# Designing a nanobody against trafficking protein particle complex subunit 2

The target is trafficking protein particle complex subunit 2, from Mesangiospermae.

Target sequence: MATTACFIIVSRNDIPIYEAEVGVAAKREDAAQLHQFILHAALDIVQDLAWTTSAMYLKSVDRFNELVVSVYVTAGHTRLMLLHDSRNDDGIKSFFQDVHELYIKTLLNPLYLPGSRITSSHFDTKVRALARKYL

Starting nanobody, numbered sequentially along the chain: QWQLVESGGGLVQAGGSLRLSCTASGFTIRNYMMGWYRQTAGNEREWVALISYKGDTLYADSVKGRFTISRDNAKNTVYLQMNSLKPEDTAVYYCTAQGSSILGGGPDEYWGQGTPVTVSS

Predicted starting complex, target first:
């Protein structure tokens, strides 16, 4: 069970389209600002690495204190990014894989404009359930 | 071998200004997120200001508008300009370099020894 888990989805144009604090330590108001800053700073590293590898899953792109940034890059260059202290690497992979499937289902909805924010409460509920299951 | 050295701390009256400097030796700050933390006796270190690899900044609410962080990668140095100082800013200020060894080949994080700042009323 991760104490810290902050998850974002970032479009190919570097625009955040989904954000969730899903760890047990999400009580501090300024922690969310810090977590978002760390994740967005790591995006520069992801962009450099994505041009040098075909791997979708990047286990450790950046670190901050005891936290690790893990990234899953889709074929369309959407980045699923997680800042966490989880010791369960298989769980992180499963989380990314299942959220990726959920995102693909969102893309298949003809009412969803690709690259726009995901505001569906159904999507949010499922992401949070997956985080509890795997992280 | 690898170190961060802070300077510029001291005693200042409320409303005054100080500029802290942090110079790295043995490694280049280019691949690190740089930051300033502070610590009062009996408390955990708290982040004050952070600056990303490309120069984007984040400030704690308690210092926003009064403090400015900057980096000069050519001089291997990070600065904290502290204006309109208050007694509650009294603390030991620590410089840190945070990042992944994937890019640099050094450790994931460095901390300086700290520089004390006292703001008298």
């Amino acid at each position: 069970m991760a104490t810290t888990a902050c998850f974002i989805i970032v479009s190919r144009n570097d625009i955040p389209i989904y954000e969730a604090e899903v760890g047990v330590a999400a009580k501090r108001e300024d922690a969310a600002q810090l977590h978002q800053f760390i994740l967005h700073a790591a995006l520069d590293i992801v962009q450099d690495l994505a041009w040098t590898t075909s791997a979708m899953y990047l286990k450790s792109v950046d670190r901050f204190n005891e936290l690790v940034v893990s990234v899953y890059v889709t074929a369309g260059h959407t980045r699923l990014m997680l800042l966490h202290d989880s010791r369960n690497d298989d769980g992180i992979k499963s989380f990314f894989q299942d959220v990726h499937e959920l995102y693909i289902k969102t893309l298949l909805n003809p009412l969803y404009l690709p690259g726009s924010r995901i505001t569906s409460s159904h999507f949010d509920t499922k992401v949070r359930a997956l985080a509890r299951k795997y992280l | 071998q690898w170190q961060l050295v802070e300077s510029g701390g001291g005693l200042v009256q409320a409303g005054g200004s100080l500029r802290l400097s942090c110079t790295a030796s043995g490694f280049t700050i280019r691949n690190y997120m740089m930051g300033w933390y502070r610590q009062t006796a009996g408390n955990e270190r708290e982040w004050v200001a952070l600056i990303s690899y490309k120069g984007d900044t984040l400030y704690a609410d308690s210092v926003k508008g009064r403090f400015t962080i900057s980096r000069d990668n050519a001089k291997n140095t990070v600065y904290l300009q502290m204006n309109s100082l208050k007694p509650e800013d009294t603390a030991v200020y620590y410089c840190t370099a945070q990042g992944s060894s994937i890019l640099g080949g050094g450790p994931d994080e460095y901390w300086g020894q700290g520089t004390p700042v006292t703001v008298s009323s």

Every structure here, and every gain, loss or tie, is computed rather than measured.

## M33->P and L103->Q

What happens when the binder takes M33->P in CDR1 and L103->Q in CDR3? Computed binding goes down sharply. In the starting design, our template, M33 rests against the target's F37 and F64, and L103 against its I45. The mutant cannot be placed reliably, so its contacts are unknown. Proline may distort the backbone, and glutamine may be too polar for its neighbor.

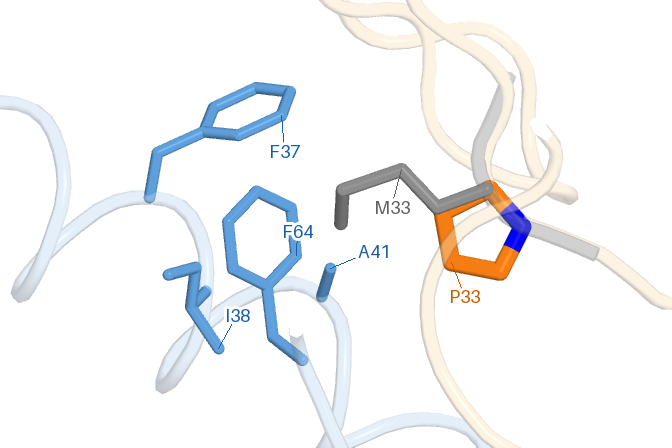
M33->P near target F37, I38, A41 and F64, with the mutant laid onto the template's pose, the old side chain gray, the new one orange and target residues blue. Dashes in these pictures mark polar contacts in a single prediction; the text counts only contacts that most of the models share.

## G99->R and S100->T

How does CDR3 respond to G99->R with S100->T? The mutant ranks far lower. Binder S100 lies against target D62 and hydrogen-bonds to it through the backbone, whereas threonine only grazes the area. R99 adds no firm contact. Binder E46 gains a salt bridge to target R28, but Y53 and L103 both leave the target's I45, suggesting a shifted fit.

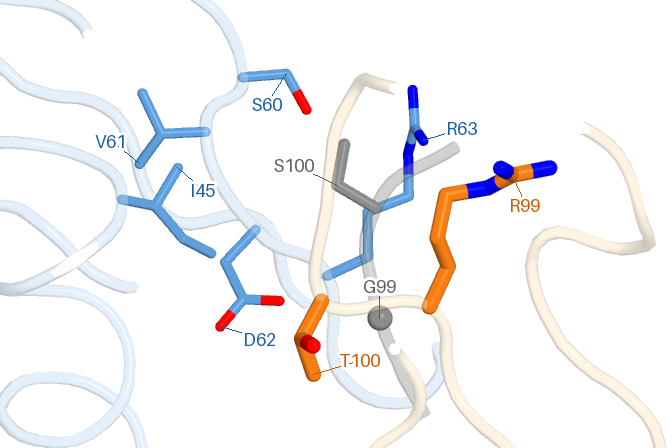
G99->R and S100->T beside target I45, V61, D62 and R63.

## S52->M and Q98->L

What do you expect from S52->M in CDR2 and Q98->L in CDR3? The predicted effect is strongly negative, and no dependable complex emerges. Binder Q98 hydrogen-bonds to the side chain and backbone of target N65, which a leucine side chain cannot do. Methionine may also be too large where S52 skims the target's F37 and A41.

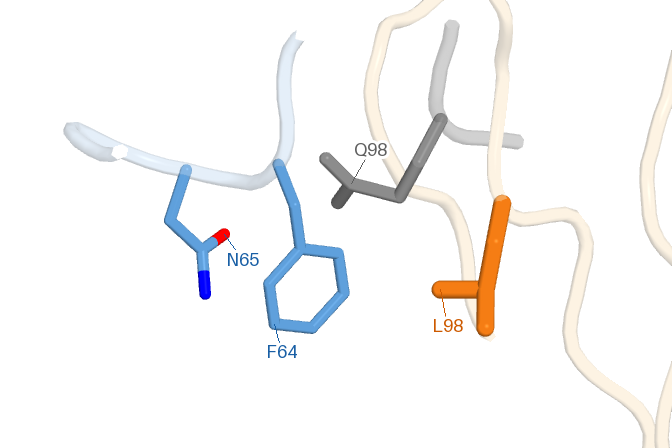
Q98->L beside target F64 and N65.

## M33->W and S100->R

What about the larger side chains of M33->W and S100->R? Predicted affinity decreases. Tryptophan keeps methionine's contact with target F37 but misses F64, and arginine loses serine's backbone hydrogen bond to target D62. Binder I102 takes over from L103 against target I45. Here, added size brings less contact at both replaced positions.

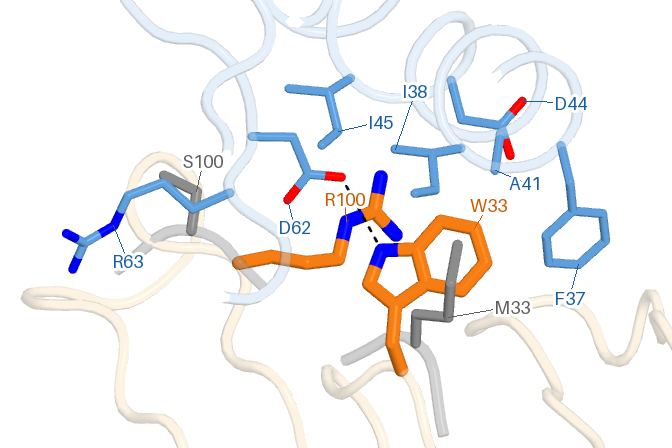
M33->W and S100->R with target F37, A41, I45 and D62.

## S52->D and K54->R

Which way do the CDR2 replacements S52->D and K54->R move the design? Computed binding goes up, and this mutant becomes the template. Aspartate settles against the target's F37 and A41, which serine only skims, while arginine preserves lysine's salt bridge to target D44. The closer fit at 52 is a plausible cause, though neither replacement is tested alone.

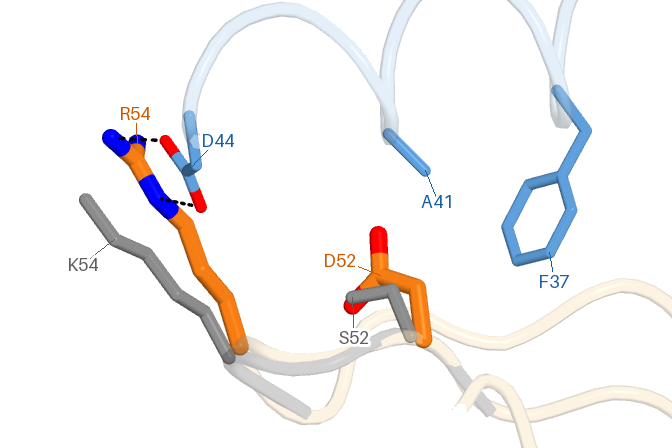
S52->D and K54->R beside target F37, A41 and D44.

## L50->V and S100->I

How does this template take L50->V in CDR2 and S100->I in CDR3? Predicted affinity decreases steeply. Binder L50 spans the target's F37 and F64, while the shorter valine meets L34 and F37 instead. Isoleucine retains serine's contacts with target D62. Losing the reach to F64 may be costly, even though binder M33 and D56 gain contacts with target I38 and F37, respectively.

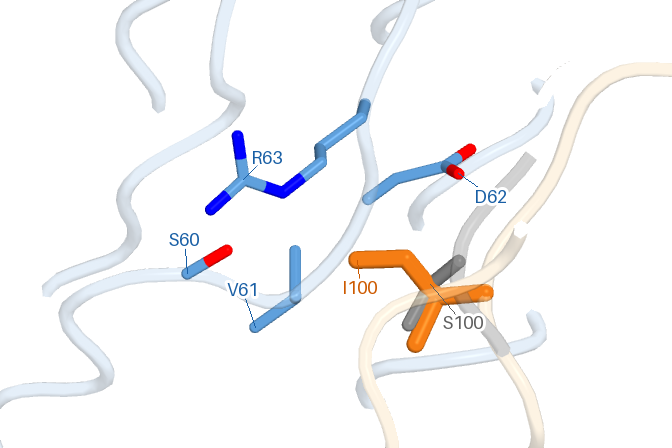
S100->I beside target S60, V61, D62 and R63.

## D52->I and Q98->M

What follows when D52->I and Q98->M make polar positions hydrophobic? The mutant ranks much lower, and its placement is uncertain. In the template, D52 fits against target F37 and A41, and Q98 meets target F64 and hydrogen-bonds to N65. Methionine has roughly glutamine's length but lacks its amide, and branched isoleucine may fit poorly at 52.

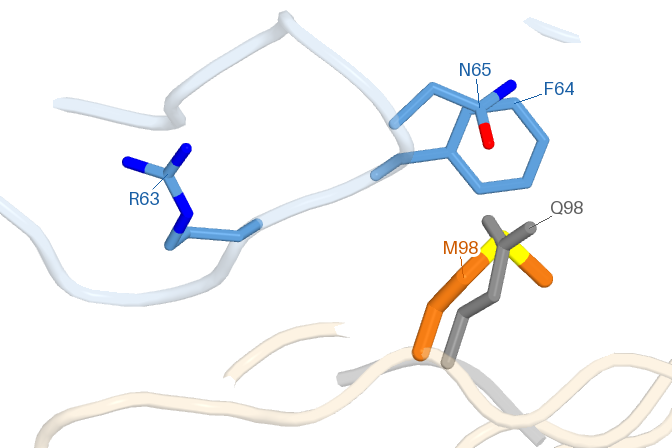
Q98->M beside target R63, F64 and N65.

## Y53->R and S101->P

Where would you rank Y53->R in CDR2 with S101->P in CDR3? It ranks higher and becomes the template. Arginine stays against target I45, though it gives up tyrosine's contact with A41 and hydrogen bond to D62. Proline lies against target D62 and R63, where serine has no lasting contact, and binder S100 gains a hydrogen bond to the backbone of target V61. Proline may steady the loop, and arginine may suit the acidic surface nearby.

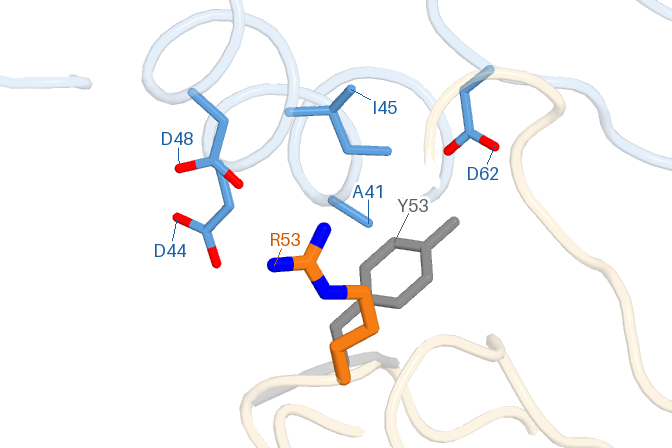
Y53->R among target A41, D44, I45, D48 and D62.

## G99->F and S100->H

What do the rings of G99->F and S100->H do in CDR3? Computed binding goes far down. Phenylalanine, like glycine, only brushes target D62 and R63. Histidine remains against D62 but loses serine's hydrogen bond to target V61, and binder Q98 loses its bond to the backbone of target N65. This stretch may need small residues to hold its shape.

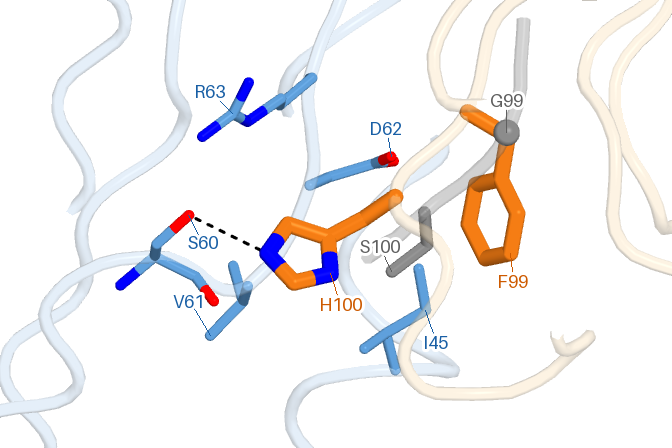
G99->F and S100->H near target I45, V61, D62 and R63.

## D52->L and S100->M

And if the replacements are D52->L and S100->M? The predicted effect is heavily negative. There is no trustworthy pose to inspect, so we can only reason from the template. Leucine may crowd the spot where D52 meets target F37 and A41, and methionine lacks the hydroxyl that S100 offers the backbone of target V61.

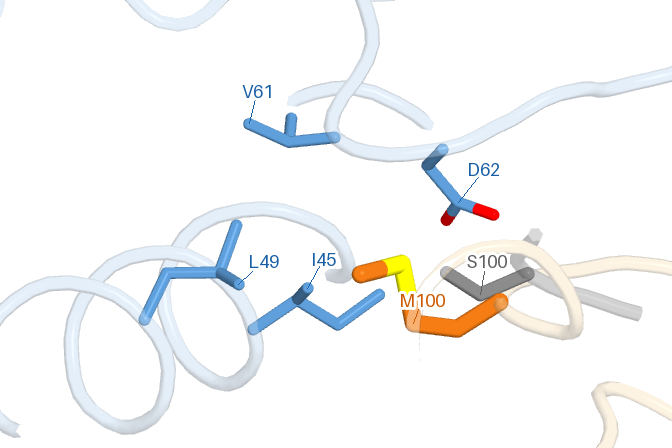
S100->M near target I45, L49, V61 and D62.

## G99->Y and P101->A

How does G99->Y fare alongside P101->A? Predicted affinity decreases. Tyrosine makes only glancing contact with target D62 and R63, as glycine does, and alanine loses proline's hold on those residues. Glycine and proline both strongly influence backbone shape, so either replacement could unsettle CDR3.

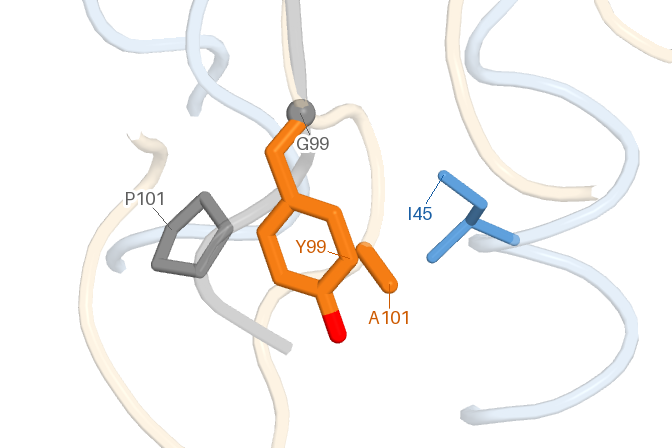
G99->Y and P101->A with target I45, the old binder laid onto the new pose.

## D56->S and P101->D

What comes of D56->S in CDR2 and P101->D in CDR3? Computed binding is about unchanged, and the template stays. Position 56 grazes target F37 either way. D101 lacks proline's contacts, binder S100 loses its bond to target V61, and binder I102 leaves target I45, while binder D108 moves against target R63. The contacts do not readily explain the tie, but proline appears dispensable in this pairing.

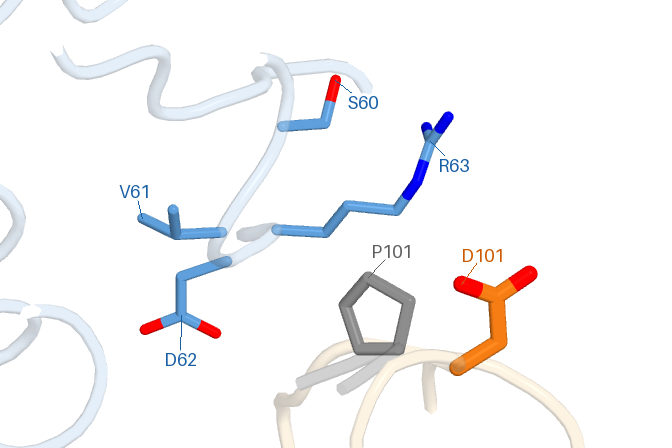
P101->D beside target S60, V61, D62 and R63.

## L50->V and R53->M

What if L50->V is paired with R53->M? The mutant ranks far lower. Valine again trades target F64 for L34, and methionine loses arginine's contact with target I45. The loosening spreads, as binder W47, D52 and P101 part from target R28, A41 and D62, respectively. Both V50 mutants do badly, which casts suspicion on valine without isolating it.

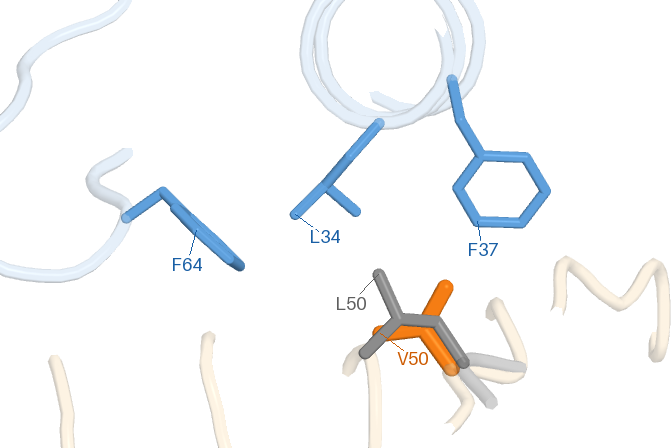
L50->V beside target L34, F37 and F64.

## T57->I and L58->M

Do T57->I and L58->M in CDR2 shift the balance? The predicted effect is roughly neutral, and neither is carried forward. Position 57 remains at the fringe of target F37, and methionine covers target Q33, L34 and F37 as leucine does. This patch seems to accept either hydrophobic side chain.

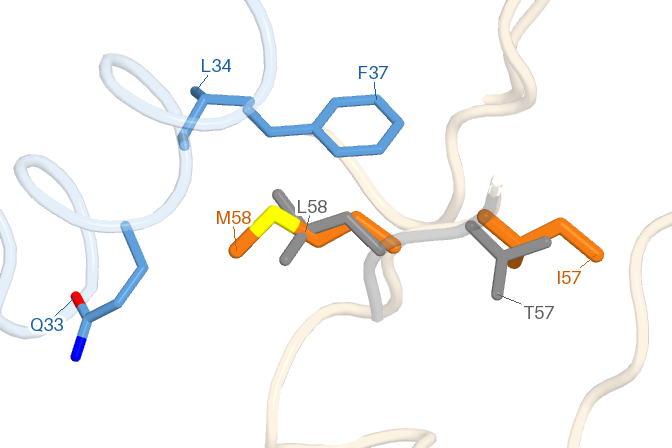
T57->I and L58->M beside target Q33, L34 and F37.

## R53->F and E109->K

What is your guess for R53->F with the CDR3 charge reversal E109->K? Computed binding goes down a long way. Phenylalanine loses arginine's contact with target I45 and hardly reaches A41 and D44. Lysine hydrogen-bonds to target N65, which glutamate only brushes, but binder Q98 loses its own bond to N65, possibly through competition. Binder S100 also draws away from target D62.

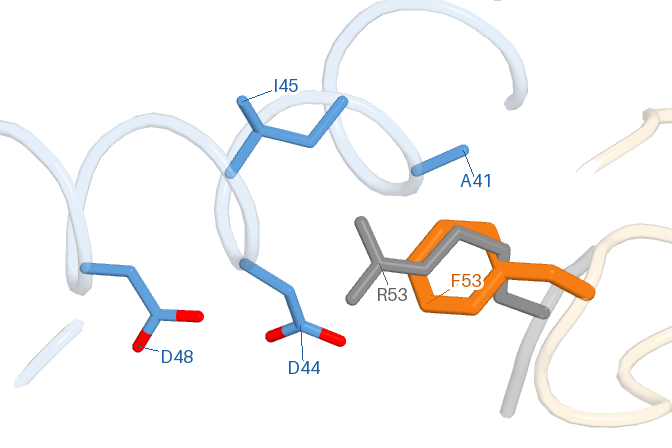
R53->F near target A41, D44, I45 and D48.

## R53->Y and D108->P

What happens if R53->Y restores the original residue while D108->P alters CDR3? The predicted effect is negative. Tyrosine keeps target I45 and recovers its A41 contact and D62 hydrogen bond, and proline sits closer to target R63 than aspartate does. The contacts alone do not explain the drop. Both replacements do remove a charge near oppositely charged target residues, which may matter.

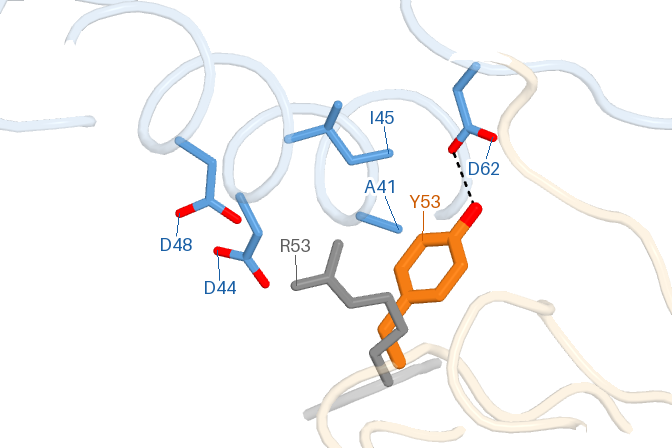
R53->Y among target A41, D44, I45, D48 and D62.

## L103->R and D108->E

How do the CDR3 replacements L103->R and D108->E compare with the template? Predicted affinity increases, and both are kept. Arginine exchanges leucine's contact with target I45 for a salt bridge to D48. Glutamate, longer than aspartate, turns a faint contact with target R63 into a salt bridge. Binder E46 also pairs with target R28, and binder R53 hydrogen-bonds to the backbone of target A41. Better charge matching probably contributes, though each replacement's share is unknown.

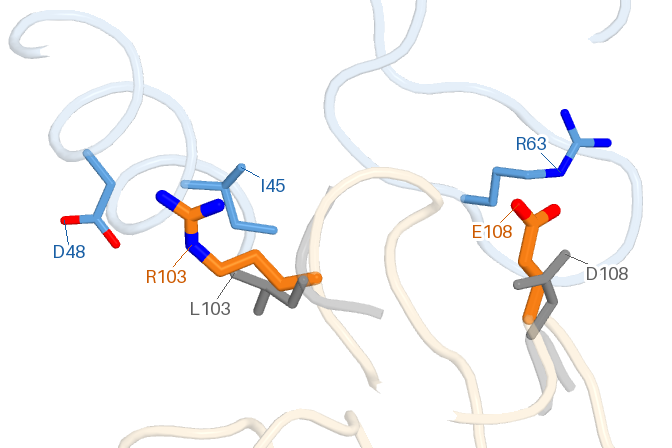
L103->R and D108->E with target I45, D48 and R63.

## The resulting design

The best design carries S52->D, Y53->R, K54->R, S101->P, L103->R and D108->E. It ranks far higher than the start, and its interface is predicted with confidence.

Final sequence: QWQLVESGGGLVQAGGSLRLSCTASGFTIRNYMMGWYRQTAGNEREWVALIDRRGDTLYADSVKGRFTISRDNAKNTVYLQMNSLKPEDTAVYYCTAQGSPIRGGGPEEYWGQGTPVTVSS

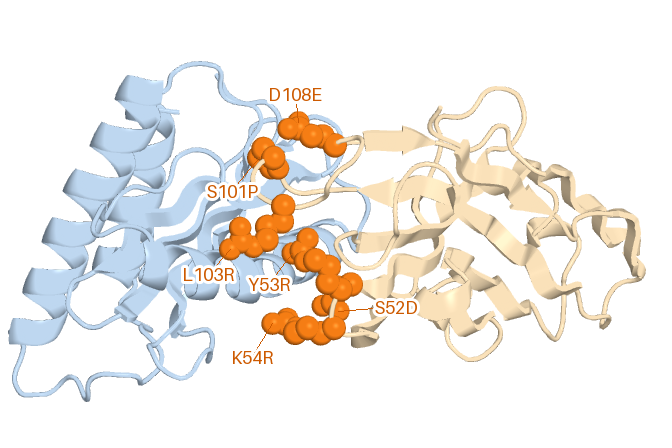
The whole final complex, with the target pale blue, the binder pale orange and side chains that differ from the start as orange spheres.

## What does this target want from a binder?

The predictions favor a hydrophobic center left much as it starts. Binder M33 and L50 span target F37 and F64, while L58, for which methionine also serves, covers target Q33, L34 and F37. From the binder's framework, Y37 meets target F64 and N65, and W47 lies along target R28, D30 and L34.

Around that center, they favor long, complementary charged side chains. In the final model, binder R53 pairs with target D44 and D62, R103 with target D48, E108 with target R63, and E46 with target R28. Binder R54 now hydrogen-bonds to the backbone of target H40, and the compact D52 fits against target F37 and A41.

In CDR3, they favor the amide of Q98 facing target N65, followed by small residues at 99 and 100. P101 and I102 add close contact around target V61 and D62, though position 101 shows some tolerance.

The predictions disfavor mutants with larger hydrophobic residues at 52, nonpolar ones at 98, added bulk at 99 or 100, valine at 50, proline or tryptophan at 33, or an uncharged residue in place of R53. Because the replacements all come in pairs, these are patterns across mutants, and the effect of any single residue remains an inference.